Substitutions in a minibinder against a LON peptidase substrate-binding domain

The binder covered a patch made of one largely hydrophobic helix face, a polar loop running into a second helix, and neighboring loops and strands bearing charged and aromatic side chains. This surface belongs to a LON peptidase substrate-binding domain-containing protein from Bacteroidota, and the sequence used may be just one domain of it.

Target sequence: MNTRQLTIPMFPLSMVLLPGETTKLYIHEERYKQLINECLTNDASFGIPYTEKGAVTGFGCEVKIKRILKTYDNLDMDVLIEGSNLFKLIEYSKVLTPKLYGAGVVEYINITQKIQLNNLQDAVVNYFGSIQNQFIDYDTVAGLTVYNVASSLQLTHPEKFRLISANNQQLHLLNQIKFINHIINTEQQIKDRFIDN

The starting design was a three-helix minibinder of 90 residues that met the target mainly through helices 2 and 3.

Starting sequence: SDRGLSQPEDQARAARQYRAIIQEVDDALDATGDLAAQKKRLVDLYYALKKFLDDNTQKLTEAKLDTIRQKLGAMEVKLAQLIEAMEAQQ

Modelled complex:
């Protein structure tokens, strides 16, 4: 049992934000207006346990509220959020009375893990070369985390969930980026990008 | 402001866009003929569908989200088949 388990407010969504990724949320339910306002007051983070097919999964992301972008006349809100951590969900309560929203006990995932596999570093260099039309050196690649690389791959939320829940994230990421390199690298679309430089 | 409109209008727009992109994906999955042309079309749609999913996750029903996930999987399978067939022609 890990001793670094914490209880945090929960906003279930079909969404995963990797560390540093941002997105806008439209907040219209009273329970989530309460959650947002309390997190702002306390300068606190909240959890997004990833949901799929109507059920909360065992993994998610912790996010911070960067700012309120807009408050509407009916007190709905557009908020900008940023991924700050990743977690395994240990326990989940859908509603924690007297709050209108739920909470969960989380165990944090190591988000500082650098890419270390030689073939993963090669795959990353090839990906950036094919998409960015620029060489990236191996010293720069060696300084990237698994989740820095994953954020550049245009992964869907389900694909991000499968990465964060994988037994071996570096091997999972390697397989993802090799597939992407394969579908992009062998055809005129990739060659056209290199030429358009 | 236009932001004061009901959520049903945003959901209805997303549903119309959903039907259009799923039809394009289905047409591309059913396409025959030139392998390179099929691959290029399917890669373009694959990334377009990923972006559509990301932009509209909160505006679509779970059934539509599930269909999008299934279509992305089917596109991956066909892309692998097209690549293998193109390599066999070399």
């Amino acid at each position: 049992m890990n001793t670094r388990q914490l209880t945090i407010p929960m906003f279930p969504l079909s969404m995963v934000l990797l560390p540093g990724e941002t997105t806008k949320l439209y907040i219209h339910e009273e329970r989530y207006k309460q959650l947002i306002n309390e997190c702002l007051t306390n300068d606190a983070s909240f959890g997004i346990p990833y949901t799929e097919k109507g059920a909360v999964t065992g993994f998610g992301c912790e996010v911070k509220i960067k700012r309120i972008l807009k408050t509407y006349d009916n007190l709905d809100m557009d908020v900008l959020i940023e991924g700050s951590n990743l977690f395994k969900l240990i326990e989940y309560s859908k509603v924690l009375t007297p709050k209108l929203y739920g909470a969960g006990v989380v165990e944090y995932i190591n988000i500082t893990q650098k890419i270390q596999l030689n073939n993963l570093q090669d795959a990353v260099v090839n990906y950036f070369g094919s998409i960015q039309n620029q060489f990236i050196d191996y010293d720069t690649v060696a300084g990237l985390t698994v989740y820095n690389v994953a954020s550049s791959l245009q992964l869907t939320h389900p694909e991000k969930f499968r990465l964060i829940s994988a037994n071996n994230q570096q091997l999972h990421l390697l397989n993802q980026i090799k597939f992407i390199n394969h579908i992009i690298n062998t055809e005129q679309q990739i060659k056209d990008r290199f030429i358009d430089n | 402001s236009d932001r004061g409109l009901s959520q049903p209008e945003d959901q209805a727009r997303a549903a119309r866009q959903y039907r259009a992109i799923i039809q394009e994906v289905d047409d591309a999955l059913d396409a025959t003929g030139d392998l390179a042309a099929q691959k290029k079309r399917l890669v373009d749609l694959y990334y377009a569908l990923k972006k559509f999913l990301d932009d509209n996750t909160q505006k679509l029903t779970e059934a539509k989200l599930d269909t999008i996930r299934q279509k992305l999987g089917a596109m991956e399978v066909k892309l692998a088949q097209l690549i293998e067939a193109m390599e066999a022609q070399q």

No affinity was measured here, and every structure and outcome is a prediction. Each mutant was made from the running best, initially the starting design, and compared with it.

1. The first mutant had aspartate in place of Gln58, a binder loop residue that lay against the target's Leu25. Its predicted grip on the target loosened, and Gln58 stayed. The complex could not be modeled reliably, so lost packing and an unwelcome negative charge were only possible explanations.

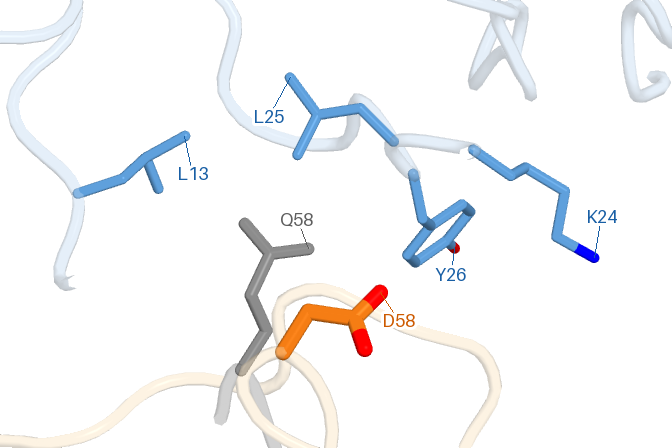
Aspartate in place of Gln58, with the old side chain in gray, the new one in orange, and target residues Leu13, Lys24, Leu25 and Tyr26 in blue. Dashes in these pictures mark polar contacts in a single prediction; the text counts only contacts that most of the models share.

2. Aspartate went in place of Lys39, on binder helix 2, where the lysine rested on the target's Ile183 and hydrogen-bonded to its backbone. This was predicted to make the binder far less potent at binding, and it was dropped. No dependable pose emerged. A short acid probably could not match the lysine's reach, and it may have been repelled by the target's nearby Glu187.

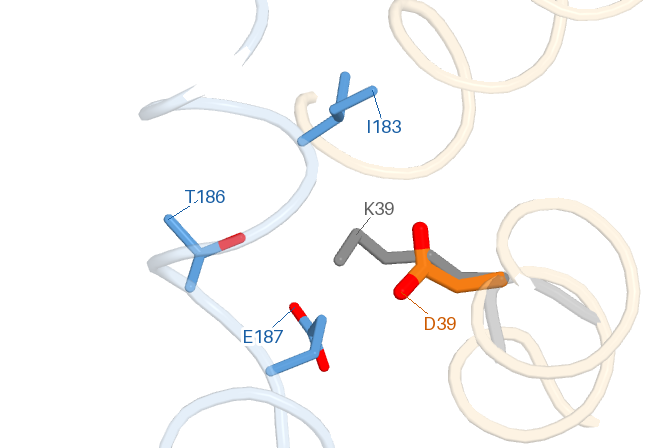
Aspartate in place of Lys39, laid onto the earlier pose beside target Ile183, Thr186 and Glu187.

3. Glutamine was tried in place of Met86, a helix 3 residue with no consistent target contact. The modeled complex suggested essentially unchanged binding, so methionine remained. Glutamine found no steady partner either, which may explain the indifference. Elsewhere, binder Gln58 gained a hydrogen bond to the backbone of target Tyr26, while binder Lys39 lost its bond to target Ile183.

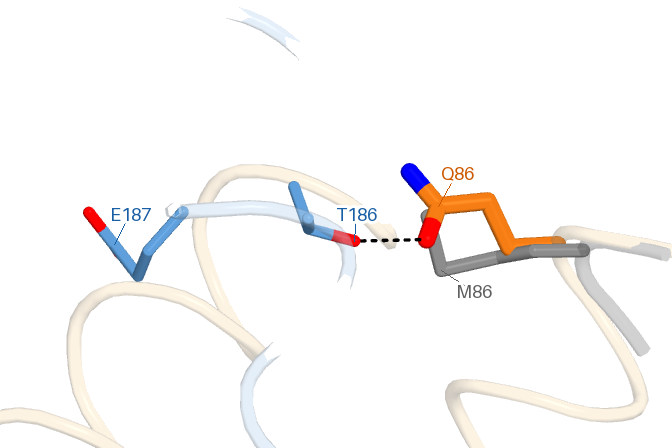
Glutamine in place of Met86, with target Thr186 and Glu187.

4. This mutant carried asparagine in place of Lys50, on helix 2. The lysine had hydrogen-bonded to the target backbone at Gln154, leaned on Thr156 and formed a salt bridge with Glu159. The computed grip loosened greatly, and lysine was retained. Although the mutant could not be placed with confidence, a short, neutral amide would be expected to forfeit the salt bridge and struggle to reach that backbone.

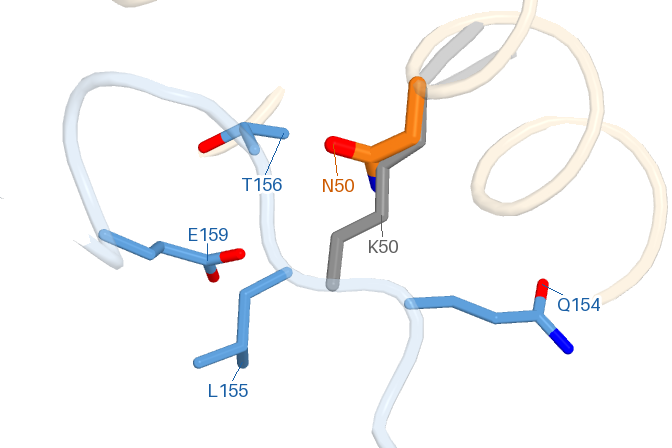
Asparagine in place of Lys50, laid onto the earlier pose beside target Gln154, Leu155, Thr156 and Glu159.

5. Tyrosine was put in place of Leu79, on helix 3, which only grazed the target's Ile183. The prediction was for a far less potent binder, and leucine stayed. The model settled on no trustworthy arrangement, but the larger, more polar side chain may have fitted poorly against the target helix.

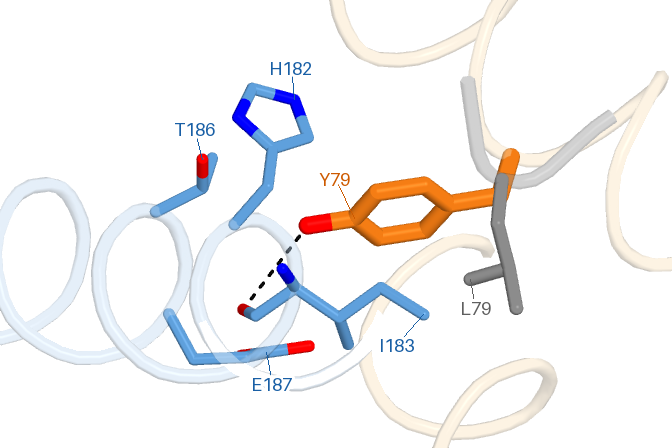
Tyrosine in place of Leu79, with target His182, Ile183, Thr186 and Glu187.

6. Next came tryptophan in place of Asp66, a helix 3 residue in marginal contact with the target's Lys53. Modeling suggested much looser binding than for the running best, which stood. With no reliable pose, the cause was uncertain: the substitution both removed a negative charge near that lysine and added a bulky ring.

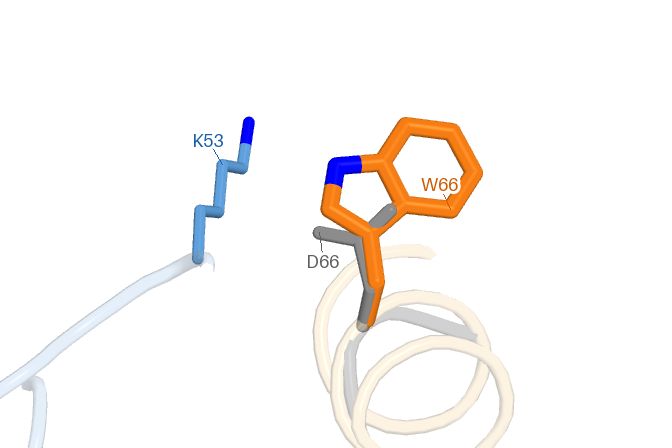
Tryptophan in place of Asp66, laid onto the earlier pose beside target Lys53.

7. Glutamate went in place of Arg3, in the binder's N-terminal loop, which had no lasting target contact. The predicted grip neither tightened nor loosened appreciably, and arginine was kept. The glutamate formed a salt bridge with target Arg31, and it touched and hydrogen-bonded to target Tyr32. It also sat near target Glu29, whose like charge may have offset those gains.

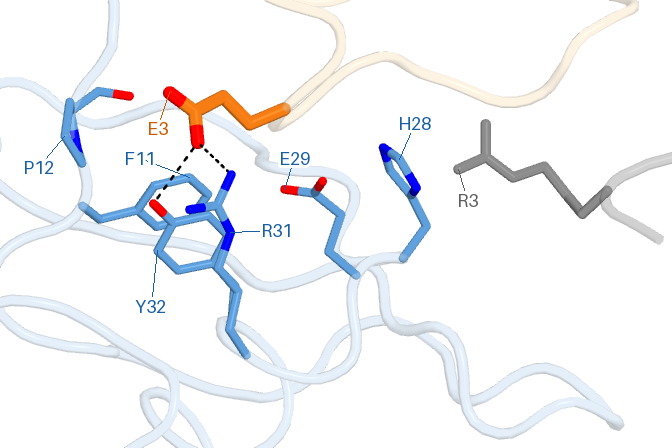
Glutamate in place of Arg3, with the old binder laid onto the new pose near target Glu29, Arg31 and Tyr32.

8. Tyrosine was tried in place of Leu53, on helix 2, which rested against the target's Thr156. It was predicted to render the binder far more potent at binding, and this mutant became the running best. The tyrosine kept the Thr156 contact and extended to target Pro158. Binder Arg69 and Leu79 also settled against target Glu52 and Ile183, respectively. Aromatic rings pair well with proline, so the added packing plausibly helped seat the wider interface.

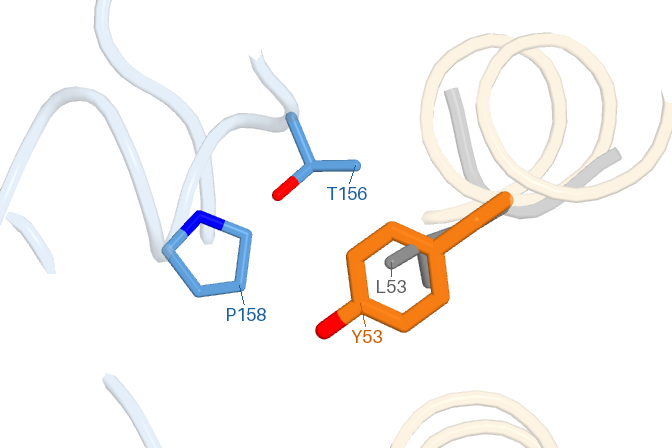
Tyrosine in place of Leu53, with target Thr156 and Pro158.

9. On the Tyr53 background, isoleucine went in place of Glu76, a helix 3 residue that contacted target Phe179 and lay close to the like charge of target Glu159. Modeling suggested much looser binding, so glutamate stayed. No credible pose was available to explain this. Any relief of repulsion was apparently outweighed, perhaps because a branched hydrophobic side chain suited this partly polar spot poorly.

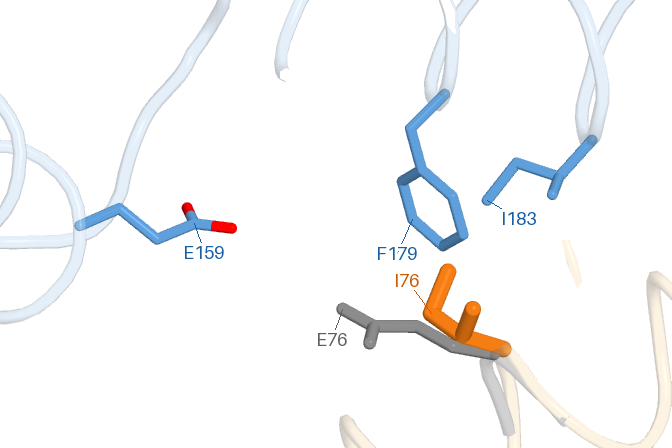
Isoleucine in place of Glu76, laid onto the earlier pose beside target Glu159, Phe179 and Ile183.

10. This mutant had asparagine in place of Arg3, which in the running best just brushed the target's Tyr72. Its computed grip was about the same, and the substitution was not carried forward. Asparagine made no persistent contact, although binder Arg69 gained a salt bridge with target Glu52. Taken with the glutamate result, this suggested that position 3 contributed little.

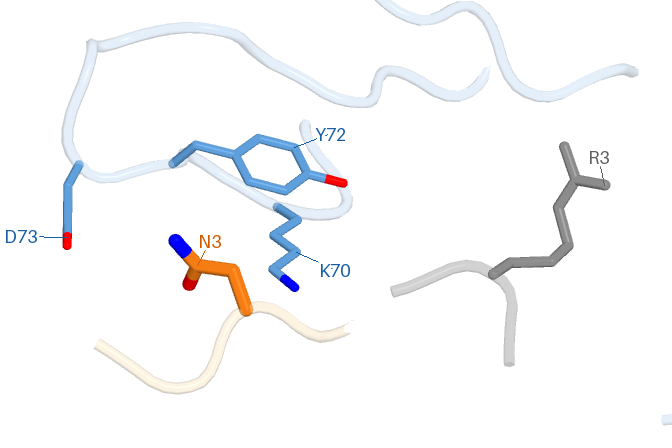
Asparagine in place of Arg3, with the old binder laid onto the new pose near target Lys70, Tyr72 and Asp73.

11. Glutamine was put in place of Glu62, on helix 3, which lay against the target's Lys53. The binder was predicted to be far less potent at binding, and glutamate was retained. The mutant's placement was too uncertain to read contacts from. Since glutamine is nearly the same size but neutral, attraction to the target lysine was the likeliest loss.

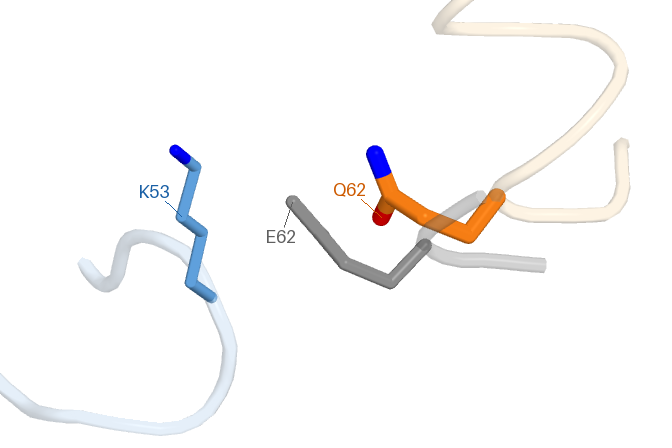
Glutamine in place of Glu62, with target Lys53.

12. Phenylalanine went in place of the binder's Tyr53, which covered target Thr156 and Pro158. The modeled complex suggested much looser binding, and tyrosine stayed. Phenylalanine kept both contacts and added target His157. Binder Val43, Asp66 and Arg69 gained interactions too, while binder Tyr47 came away from target Gln154. These contacts did not account for so large a drop. The hydroxyl seemed to matter, though no hydrogen bond from it to the target had been seen.

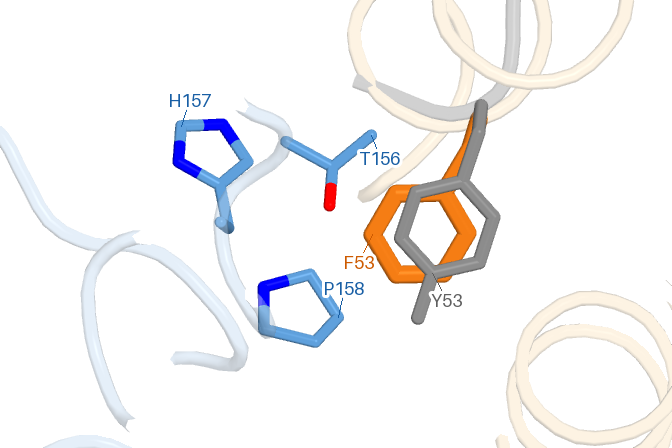
Phenylalanine in place of Tyr53, with target Thr156, His157 and Pro158.

13. Asparagine was tried in place of Asp54, on helix 2, which touched target Thr156 and His157 and hydrogen-bonded to the His157 backbone. The predicted grip tightened greatly, making this mutant, with Tyr53 and Asn54, the running best. Asparagine preserved those contacts and added a hydrogen bond to the backbone of target Leu155. An amide can donate as well as accept hydrogen bonds, so it probably complemented this stretch of backbone better than a carboxylate could.

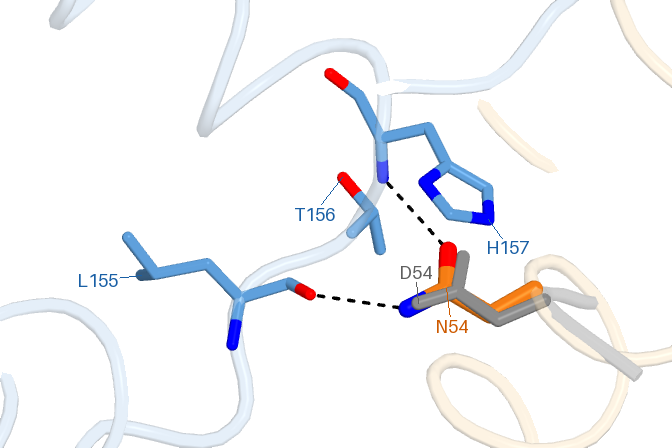
Asparagine in place of Asp54, with target Leu155, Thr156 and His157.

14. Next was serine in place of Tyr47, a helix 2 residue that leaned on the target's Gln154. This was predicted to leave the binder less potent at binding, and it was set aside. Serine scarcely reached Gln154, and binder Lys39 and Arg69 lost their packing against target Ile183 and Pro158, respectively. Removing the ring presumably left this part of the interface underfilled.

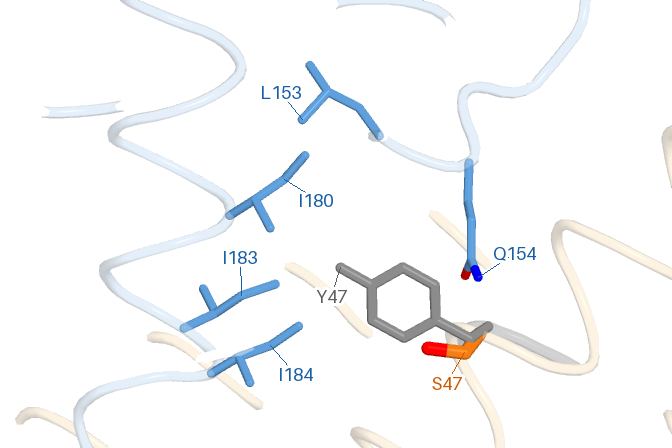
Serine in place of Tyr47, with target Gln154, Ile180, Ile183 and Ile184.

15. At the same site beside target Gln154, phenylalanine went in place of Tyr47. The modeled complex suggested no real change in binding, so tyrosine remained. Phenylalanine held on to Gln154 and also met target Ile183 and Ile184. Alongside the serine result, this implied that the ring did the work here and the hydroxyl was dispensable.

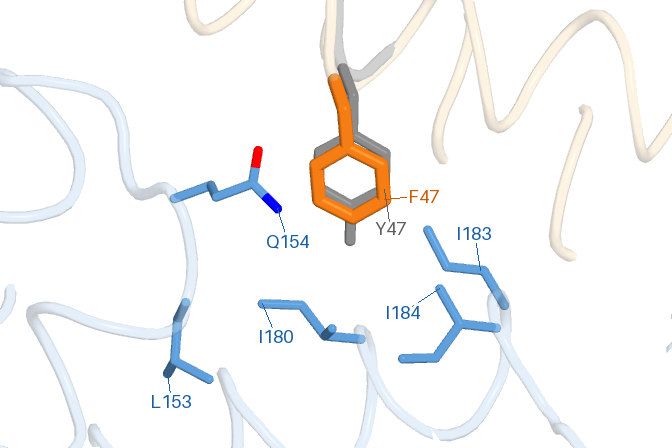
Phenylalanine in place of Tyr47, with target Gln154, Ile180, Ile183 and Ile184.

16. Histidine was put in place of the binder's Lys50, which hydrogen-bonded to the target backbone at Gln154, ran along Leu155 and Thr156, and paired with Glu159. The computed grip loosened sharply, and lysine stayed. Histidine touched Thr156 and hydrogen-bonded to Glu159, but the salt bridge and backbone bond were gone. The binder also shifted, losing contacts that included a salt bridge from its Asp66 to target Lys53. Like asparagine, histidine probably lacked the necessary length and positive charge.

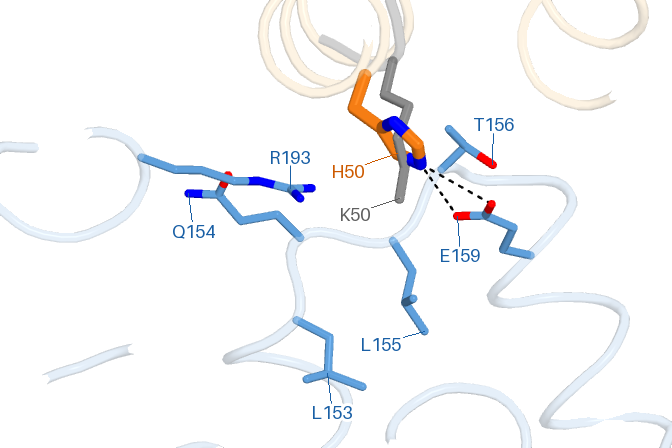
Histidine in place of Lys50, with target Gln154, Leu155, Thr156 and Glu159.

17. Tyrosine in place of Leu79 was tried again, now with Tyr53 and Asn54 in the binder and the leucine seated on target Ile183. The prediction was for a far less potent binder, and leucine was kept. Tyrosine reached target Phe179, His182 and Ile183, but the binder moved. Its Gly4 and Val43 picked up contacts, while its Lys39 and Ile83 lost their hold on Ile183. The ring seemingly made room for itself at its neighbors' expense.

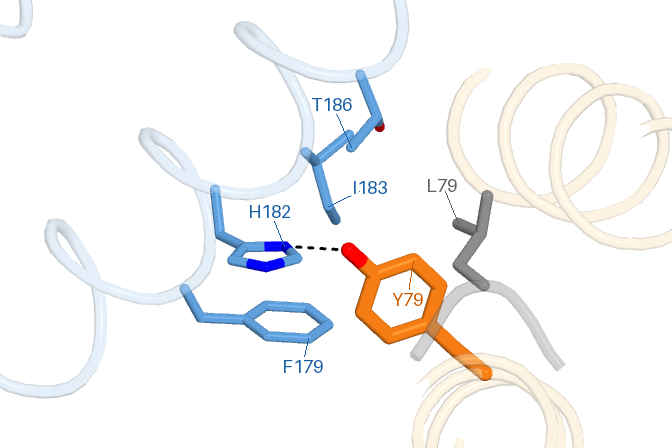
Tyrosine in place of Leu79, with target Phe179, His182, Ile183 and Thr186.

18. Histidine went in place of Glu87, a helix 3 residue that only skimmed the target's His182. The modeled complex suggested about the same binding, and the running best stood. Histidine made no stable contact, and binder Lys39 lost its packing against target Ile183. Position 87 was probably too peripheral to matter much.

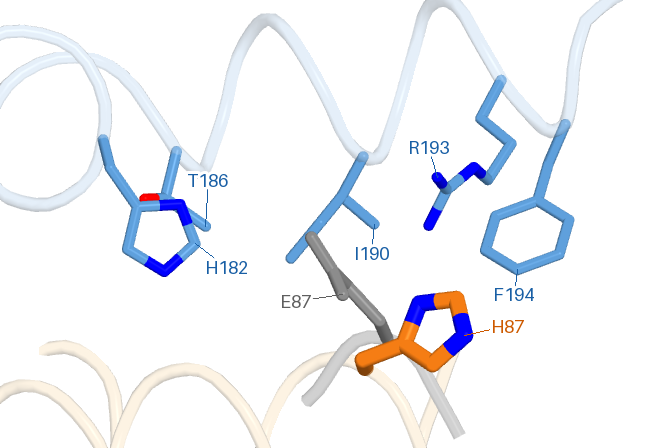
Histidine in place of Glu87, with target His182, Thr186 and Ile190.

The best design overall was mutant 13, with tyrosine in place of Leu53 and asparagine in place of Asp54. It was predicted to bind far better than the starting design, and its interface was modeled with confidence.

Final sequence: SDRGLSQPEDQARAARQYRAIIQEVDDALDATGDLAAQKKRLVDLYYALKKFYNDNTQKLTEAKLDTIRQKLGAMEVKLAQLIEAMEAQQ

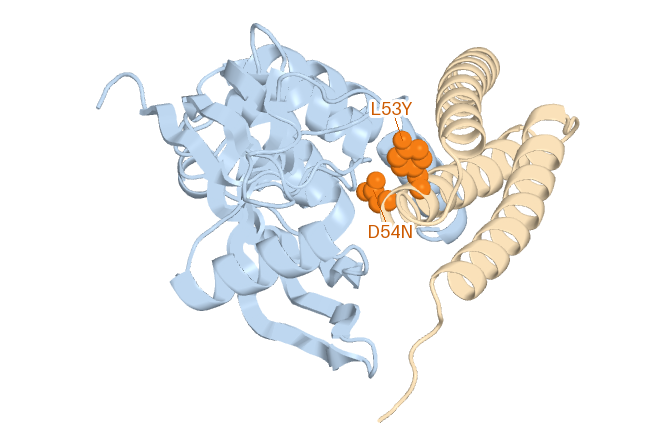
The whole final complex, with the target in pale blue, the binder in pale orange and the side chains that differ from the start as orange spheres.

Taken together, the predictions favored a binder whose helix 2 closely matched the target segment from Gln154 to Glu159. That meant lysine at binder position 50 to reach both the backbone and Glu159, tyrosine at 53 to lie on Pro158, and asparagine at 54 to hydrogen-bond with the backbone of Leu155 and His157. Position 47 did best with an aromatic ring, either tyrosine or phenylalanine. Against the target helix bearing Phe179 and Ile183, the models preferred binder Lys39, Glu76 and the moderately sized Leu79, and beside target Lys53 they preferred the binder's acidic Glu62 and Asp66. Binder positions 3, 86 and 87 were indifferent to the substitutions tried.

The predictions argued against aspartate at binder position 39 or 58, serine at 47, a shorter side chain at 50, leucine or phenylalanine at 53, tyrosine at 79, and the uncharged replacements tried at 62, 66 and 76. Extra contacts alone did not ensure better predicted binding. The favored side chains added packing or a backbone hydrogen bond while leaving the surrounding interface intact.